# Editing an antibody Fv against a SipL SPOCS domain-containing protein

The target is a SipL SPOCS domain-containing protein from Pseudobacteroides.

Target sequence: MNSEIVLTSILLGSQDNIKSRKVLKGSFVLEEGQMDIYEIRKINAAICDVNDYEDEGTYYASGKVKVTMDYLVEKDCDNVESITYYLPFFLNREDKLEELQLERLSINVLFPRSLEIEAYVISCSCK

Starting Fv, numbered sequentially along each chain: VH: QVQLQESGPGLVKPSETLSLTCSISGVSISTQILSWIRQSPGKGLEWIGYIYSSGSTYYNPSLKSRLTISVDTSKNQFSLKITSVTAADTAVYYCASGDKYLPSYFEYWGQGTPVTVSS VL: EIVLTQSPATLSVSPGGRASLSCRASQSIDDNLSWYQQKPGQAPRLVIYGTDVPATDISPRFSGSRSGTDFNLTISRMQSGDFAVYFCQQAVGGTATFGQGTKLEIK

Structure prediction before any mutation:
């Protein structure tokens, strides 16, 4: 059974302050010991492990989007399995004071054992 | 720091079985995808397969019928066997690993061990 | 099978110069491309993964980019340690393939 789940994060504050946007896409295959995905129940995502860089007056940031999913392994089951994946990123900044935010996340389960994760990371001006 | 080291015989006769072991230190094998890659002058870098600490394997389809990759978590080791070798299997063999939670499979590499298939 | 085709086979650059190496995928792999550096007698070393994410301890002089199925590795302000063979690699669907390599040599 194939399914697609789209998760949209609503940002507090102004979308007009976006200085850059990076779309991350990762493909993952569940380990044999991990149970098949029937239905995704809960998705948690956050930006973590952020590092700042400077090279010849250009600013960069690296980090990861940590995505944790709780899922049901079969219909009409209370058992929830949990799995975590990371989407690493590296992006330019105009200013080192810009903040990184997760704008949008979508998860597409292609088969019970394959998934694609798409995340939108934005860099915003601080005021 | 993460270190990988290949070991095994450097000379194998045609039709026999090539057998190599990789020892890992500096990281828990349970967090890694464990891979074998080989390199030859005629074919460059060729992925052979990988294994998780659970024992789950993924093999290069062109080699799959002759491959066995195994893991021994108690020894922090994983191994490669290729049966029915020919001169086409002559290469430098590398083991490699990467964090299984990241989409980078070959972050750490061994130094490589040359294997020659010759009578 | 996804084929990665690298060009040029050899690229000559003066120290301090800028190199741009190309890798083309035979079909879409999204951002799932890594770059490795290999010096004579050594194992490959990961420099970029996920198209443009530097590996641990890699200088910002190394940068990656993509346009469709065309990928580039750019090395700015070339240093002596940057002259090596570079390979691209993908692993979509759990099977991995490598490009044939580009030799980056001193002009």

All structures, and all verdicts on whether an edit strengthens, weakens or preserves binding, are computed rather than measured.

## Mutant 1

Heavy-chain S54→G, Y58→V and L102→M together leave predicted binding about the same, so the starting design remains the incumbent. In CDR-H2, G54 gives up a marginal contact with target E31, and V58 loses the packing that tyrosine makes on target V29. In CDR-H3, methionine rests on target K64 and Y86 as leucine does. Elsewhere, light-chain V53 gains target F90 while heavy-chain P103 loses target P88. The edits may each be neutral, or their effects may cancel.

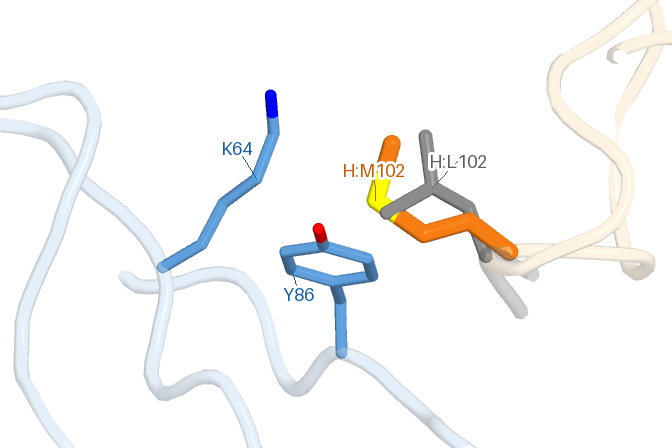
Heavy-chain L102→M beside target K64 and Y86, with the old side chain gray, the new one orange and target residues blue. Dashes in these pictures mark polar contacts in a single prediction; the discussion ignores those that don't recur across predictions.

## Mutant 2

With heavy-chain Y52→K and L102→V and light-chain N32→I, the mutant is predicted to bind more weakly than the incumbent. The new lysine still lies against target E31 but forms no salt bridge. The shorter valine keeps target Y86 and no longer reaches K64, and heavy-chain P103 loses target P88. In CDR-L1, asparagine grazes target K25, G26 and S27, whereas isoleucine grazes only S27. Thinner packing by CDR-H3 is a plausible cause, although no edit is isolated.

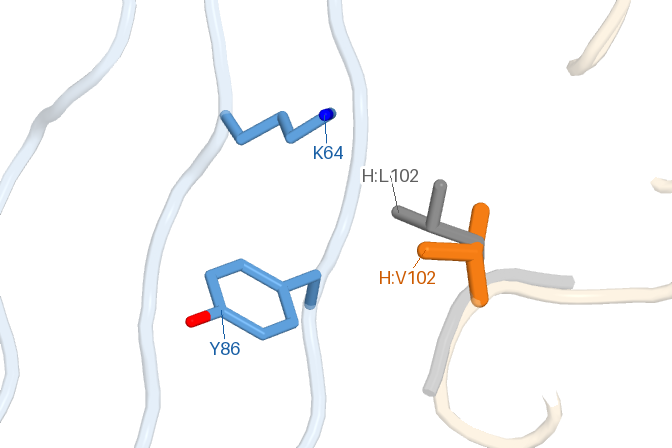
Heavy-chain L102→V with target K64 and Y86.

## Mutant 3

The combination of heavy-chain Y52→S and L102→Y with light-chain D52→I comes out far behind in the prediction. No reliable pose emerges, so only the old contacts offer an explanation. Serine removes the ring that lies against target E31, tyrosine adds bulk beside target K64 and Y86, and isoleucine cannot keep the CDR-L2 salt bridge to target K22. Any of these could contribute.

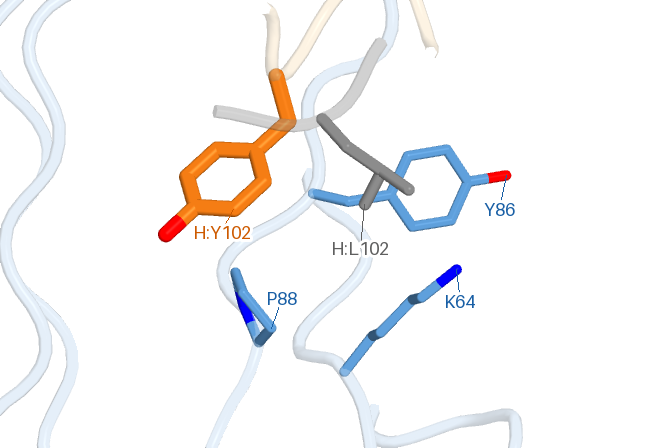
Heavy-chain L102→Y with target K64, Y86 and P88.

## Mutant 4

Heavy-chain Y52→W, K100→E and L102→I give a mutant that is predicted to bind far worse, and its position on the target is uncertain. In the incumbent, target E31 sits in a loop, meeting both the ring of heavy-chain Y52 and the positive charge of heavy-chain K100. Glutamate would turn that salt bridge into a pairing of like charges. This repulsion is a reasonable suspect, but it cannot be separated from the larger tryptophan or from the altered branching of isoleucine near target Y86.

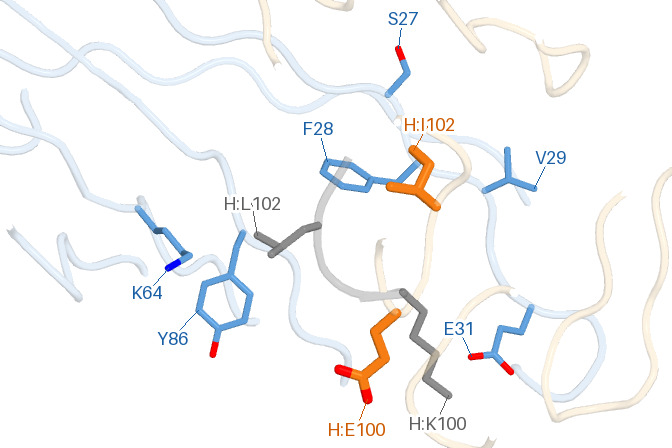
Heavy-chain L102→I and K100→E, overlaid on the incumbent's pose, with target residues including V29, E31, K64 and Y86.

## Mutant 5

This mutant carries heavy-chain L102→W and light-chain D31→K and V53→D, and it is predicted to bind much more weakly. The model cannot place it with confidence. Light-chain V53 normally covers target P88 and F89, a nonpolar patch where an aspartate would probably shed water without finding a compensating partner. Tryptophan may also crowd the site at target K64 and Y86. Light-chain D31 only brushes target V23 and K25, although a lysine there would bring positive charge near K25.

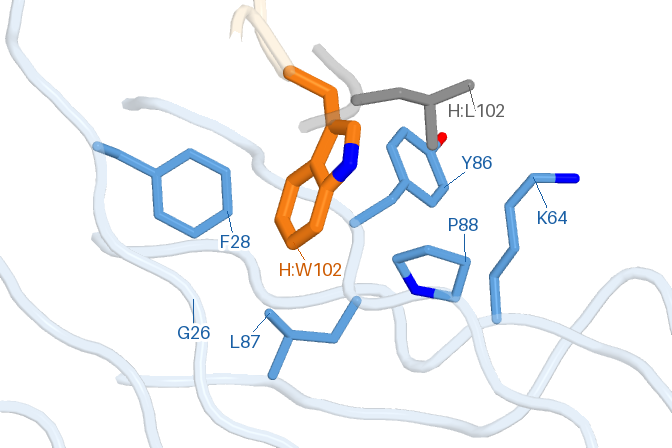
Heavy-chain L102→W, overlaid on the incumbent's pose, with target residues including F28, K64, Y86 and P88.

## Mutant 6

Light-chain Y49→R, V53→E and P54→D put the mutant far behind in the prediction, with no dependable pose. The original residues cover one stretch of target strand: framework Y49 lies on P88, while V53 of CDR-L2 meets P88 and F89, and its neighbor P54 meets F90. All three edits place a charge against this hydrophobic surface. As in mutant 5, the result suggests that the patch suits uncharged partners.

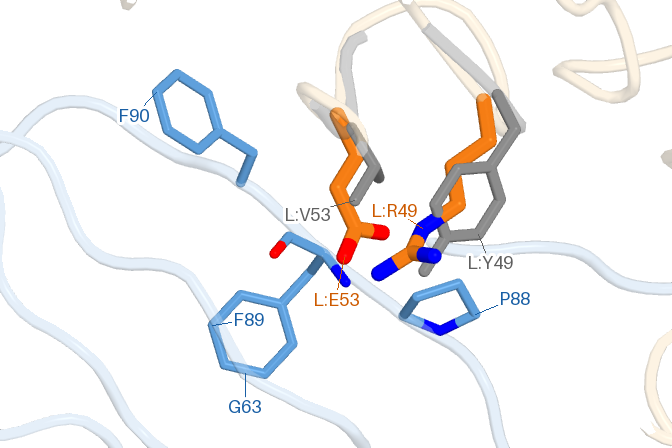
Light-chain V53→E and Y49→R, overlaid on the incumbent's pose, with target G63, P88, F89 and F90.

## Mutant 7

With the single edit heavy-chain S56→R, the Fv is predicted to bind worse. This CDR-H2 serine sits against target E32, a helical residue, and hydrogen-bonds to its backbone. Arginine might seem a good match for the acidic target pair E31 and E32, yet the mutant has no well-defined pose. A close backbone hydrogen bond probably calls for a short side chain, and a complementary charge does not appear to replace it.

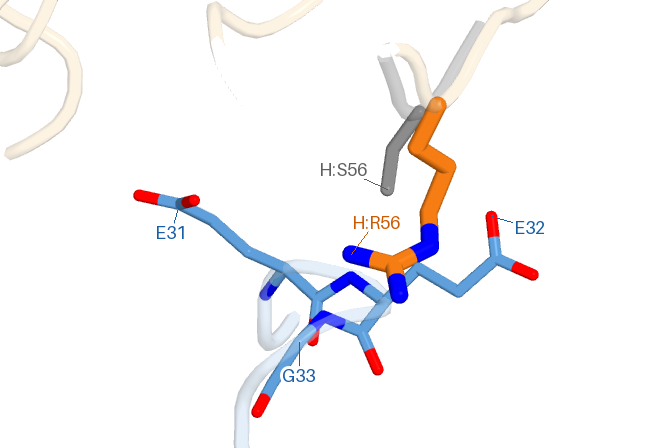
Heavy-chain S56→R, overlaid on the incumbent's pose, with target E31, E32 and G33.

## Mutant 8

After heavy-chain S56→T, K100→P and P103→I, predicted binding is far weaker and the docking is unresolved. Threonine retains a hydroxyl but adds a methyl group close to target E32. Proline at position 100 removes the salt bridge to target E31, and isoleucine replaces the proline that rests on target P88. Because proline restricts the backbone, adding one and removing another may also reshape CDR-H3.

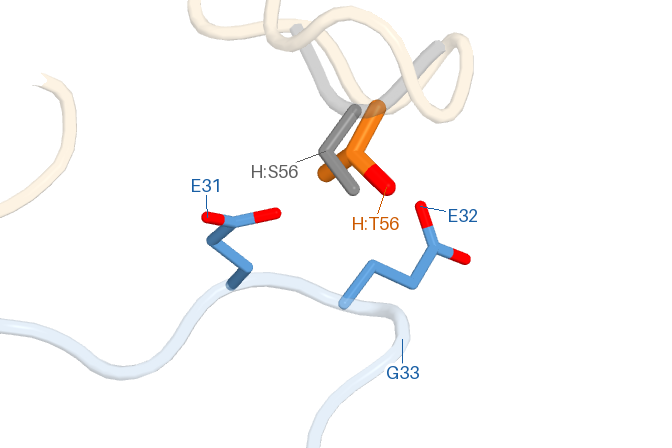
Heavy-chain S56→T, overlaid on the incumbent's pose, with target E31, E32 and G33.

## Mutant 9

With heavy-chain L102→M alone, the Fv is predicted to bind more tightly, and this mutant becomes the incumbent. Methionine keeps leucine's contacts with target K64 and Y86 and extends to P88. Heavy-chain Y101 gains target T84 and light-chain V53 gains target F90, while heavy-chain P103 loses P88. The longer, unbranched side chain probably adapts better to this strand surface. Since mutant 1 contains the same edit without a net gain, its heavy-chain S54→G and Y58→V appear jointly to cancel the benefit.

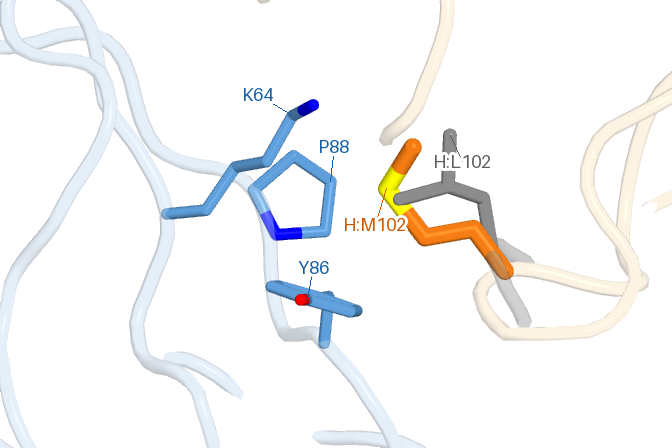
Heavy-chain L102→M with target K64, Y86 and P88.

## Mutant 10

Adding heavy-chain Y52→F and light-chain V53→L and G94→A brings the mutant out ahead in the prediction, and all three edits are carried forward. Phenylalanine keeps the contact with target E31 and adds V29. Leucine covers target P88, F89 and F90 as valine does, but with a larger nonpolar side chain. In CDR-L3, alanine grazes target P112 and S114, where glycine has no steady contact.

The pose also shifts. Heavy-chain S56 gains target E31 and recovers its hydrogen bond to the E32 backbone, heavy-chain Y58 settles on target V29, and heavy-chain Y101 loses packing on target T84 and Y86. These conservative edits may improve the overall fit, but none can be credited individually.

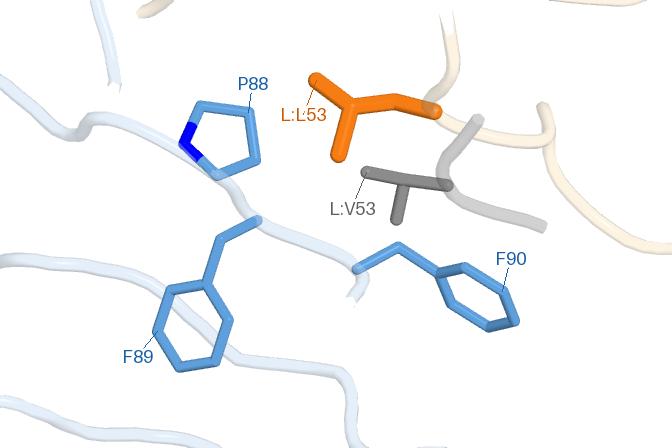
Light-chain V53→L with target P88, F89 and F90.

## Mutant 11

Heavy-chain S54→W yields a mutant predicted to bind far more weakly than the new incumbent, with no trustworthy pose. In the incumbent, this serine hydrogen-bonds to target E31. Tryptophan removes the hydroxyl and inserts a large ring where CDR-H2 approaches the target. Glycine at this position causes no comparable drop in mutant 1, albeit in an earlier background, so crowding may matter more than the lost bond.

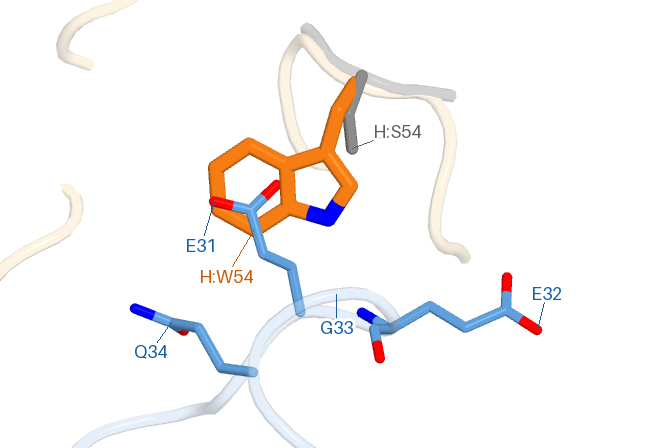
Heavy-chain S54→W, overlaid on the incumbent's pose, with target E31, E32, G33 and Q34.

## Mutant 12

Heavy-chain Y101→F, combined with light-chain Q27→L and V92→D, falls far behind in the prediction. The incumbent's Y101 lies against target I83 and Y85 and forms a backbone-to-backbone hydrogen bond with Y86, all of which phenylalanine could in principle retain. Neither light-chain residue touches the target steadily, and the mutant cannot be placed reliably. The contacts do not explain this result.

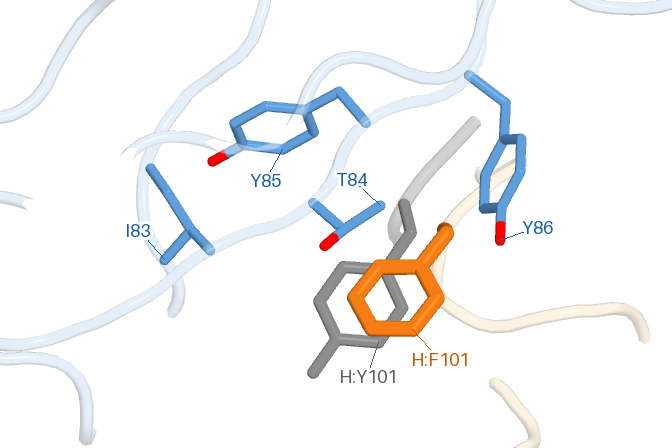
Heavy-chain Y101→F with target I83, T84, Y85 and Y86.

## Mutant 13

With light-chain S28→R, D30→Q and P54→T, the Fv is predicted to bind much worse, and its pose is uncertain. In CDR-L1, D30 forms a salt bridge with target K25 while lying near the like charge of target E116. Glutamine would relieve the repulsion but forfeit the bridge. Arginine adds positive charge nearby, at a position without steady target contact, and threonine replaces the proline ring on target F90. Loss of the bridge or of that packing could underlie the drop.

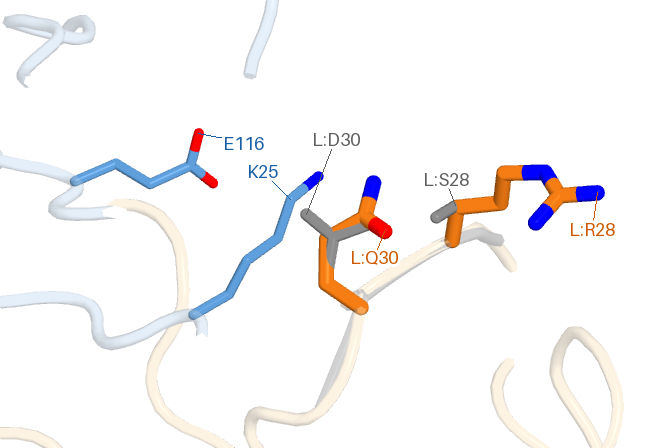
Light-chain D30→Q and S28→R, overlaid on the incumbent's pose, with target K25 and E116.

## Mutant 14

Heavy-chain Y58→H and K100→A with light-chain Y49→H come out far behind in the prediction, leaving no credible pose. In the incumbent, heavy-chain Y58 rests on target V29 and hydrogen-bonds to the backbone of L30, while light-chain Y49 covers target P88. Histidine offers a smaller, more polar ring at both sites, and alanine deletes the salt bridge to target E31. Mutants 4 and 8 also lack that lysine, which suggests that the bridge matters, although other edits accompany its loss each time.

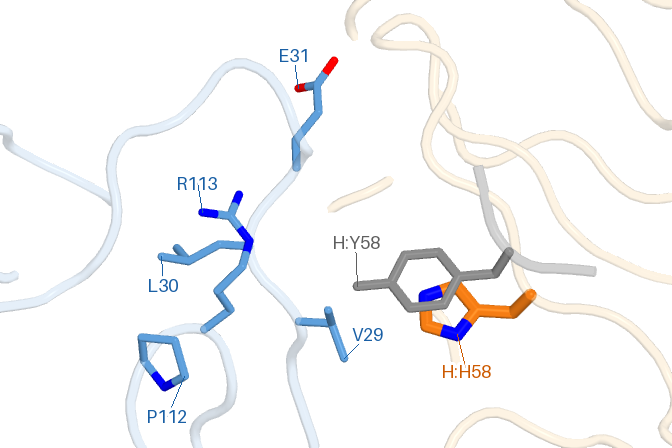
Heavy-chain Y58→H with target V29, L30, E31, P112 and R113.

## Mutant 15

The mutant with heavy-chain Y58→F and light-chain N32→F and L33→F is predicted to bind better and becomes the incumbent. Light-chain F32 trades asparagine's hydrogen bond to the backbone of target S27 for broad contact with K25, G26, S27 and E116. Target G26 has no side chain, which may let a flat ring lie close to the strand. Light-chain position 33 has no steady target contact before or after.

Heavy-chain F58 gives up target V29 and the hydrogen bond to L30, and lies against R113 instead. Heavy-chain S56 and the backbone of T57 gain hydrogen bonds to that arginine, while heavy-chain I33 picks up target V29. The new contacts apparently outweigh the lost ones, though each edit's share is unknown.

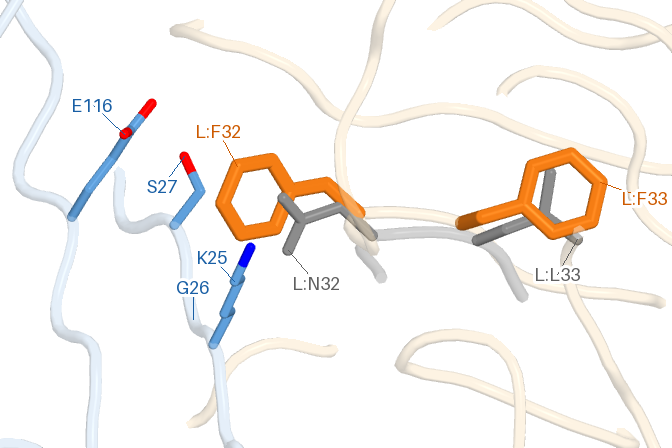
Light-chain N32→F and L33→F with target K25, G26, S27 and E116.

## Mutant 16

On its own, light-chain D52→K makes predicted binding far weaker, and the incumbent stands. Aspartate forms a salt bridge with target K22, whereas lysine only skims V23. Light-chain L53 loses target F90 and heavy-chain Y50 loses target V29. New contacts, from heavy-chain F58 to target V29 and from light-chain D31 to target K25, do not compensate. The likely cause is the replacement of an attraction by a like charge, and the importance of the bridge is consistent with mutant 3, which also removes it.

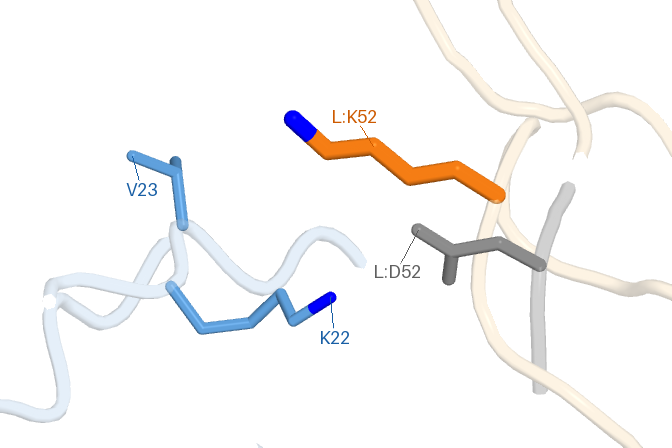
Light-chain D52→K with target K22 and V23.

## The final design

The best design is mutant 15, which is predicted to bind far better than the starting Fv and has a confidently modelled interface. It carries heavy-chain Y52→F, Y58→F and L102→M, and light-chain N32→F, L33→F, V53→L and G94→A.

Final sequence: VH: QVQLQESGPGLVKPSETLSLTCSISGVSISTQILSWIRQSPGKGLEWIGYIFSSGSTFYNPSLKSRLTISVDTSKNQFSLKITSVTAADTAVYYCASGDKYMPSYFEYWGQGTPVTVSS VL: EIVLTQSPATLSVSPGGRASLSCRASQSIDDFFSWYQQKPGQAPRLVIYGTDLPATDISPRFSGSRSGTDFNLTISRMQSGDFAVYFCQQAVGATATFGQGTKLEIK

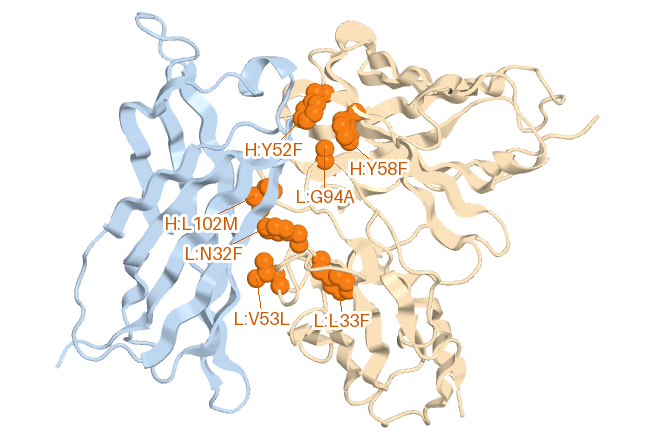
The whole final complex, with the target pale blue, the binder pale orange and the side chains that differ from the start as orange spheres.

## What the target wants from a binder

The predictions favor nonpolar coverage of the target strand around Y86 to F90. Methionine at heavy-chain 102, spanning target K64, Y86 and P88, is the only improvement isolated by a single edit. Beside it, heavy-chain Y101 pairs with the target backbone, while heavy-chain P103 and light-chain Y49, L53 and P54 cover target P88 to F90. Phenylalanines at heavy-chain 52 and 58 and light-chain 32 suit the surfaces at target V29, R113 and G26 respectively, though the evidence comes from combined edits.

The predictions also favor keeping three charge pairs: light-chain D52 with target K22, light-chain D30 with target K25, and heavy-chain K100 with target E31. The first has the most direct support. Near target E31 and E32, small hydrogen-bonding serines are preferred at heavy-chain 54 and 56.

The clearest things to avoid are bulky replacements for those serines and a positive charge at light-chain 52. Combined edits also argue against charged residues facing target P88 to F90 and, less firmly, against aromatic or beta-branched side chains at heavy-chain 102.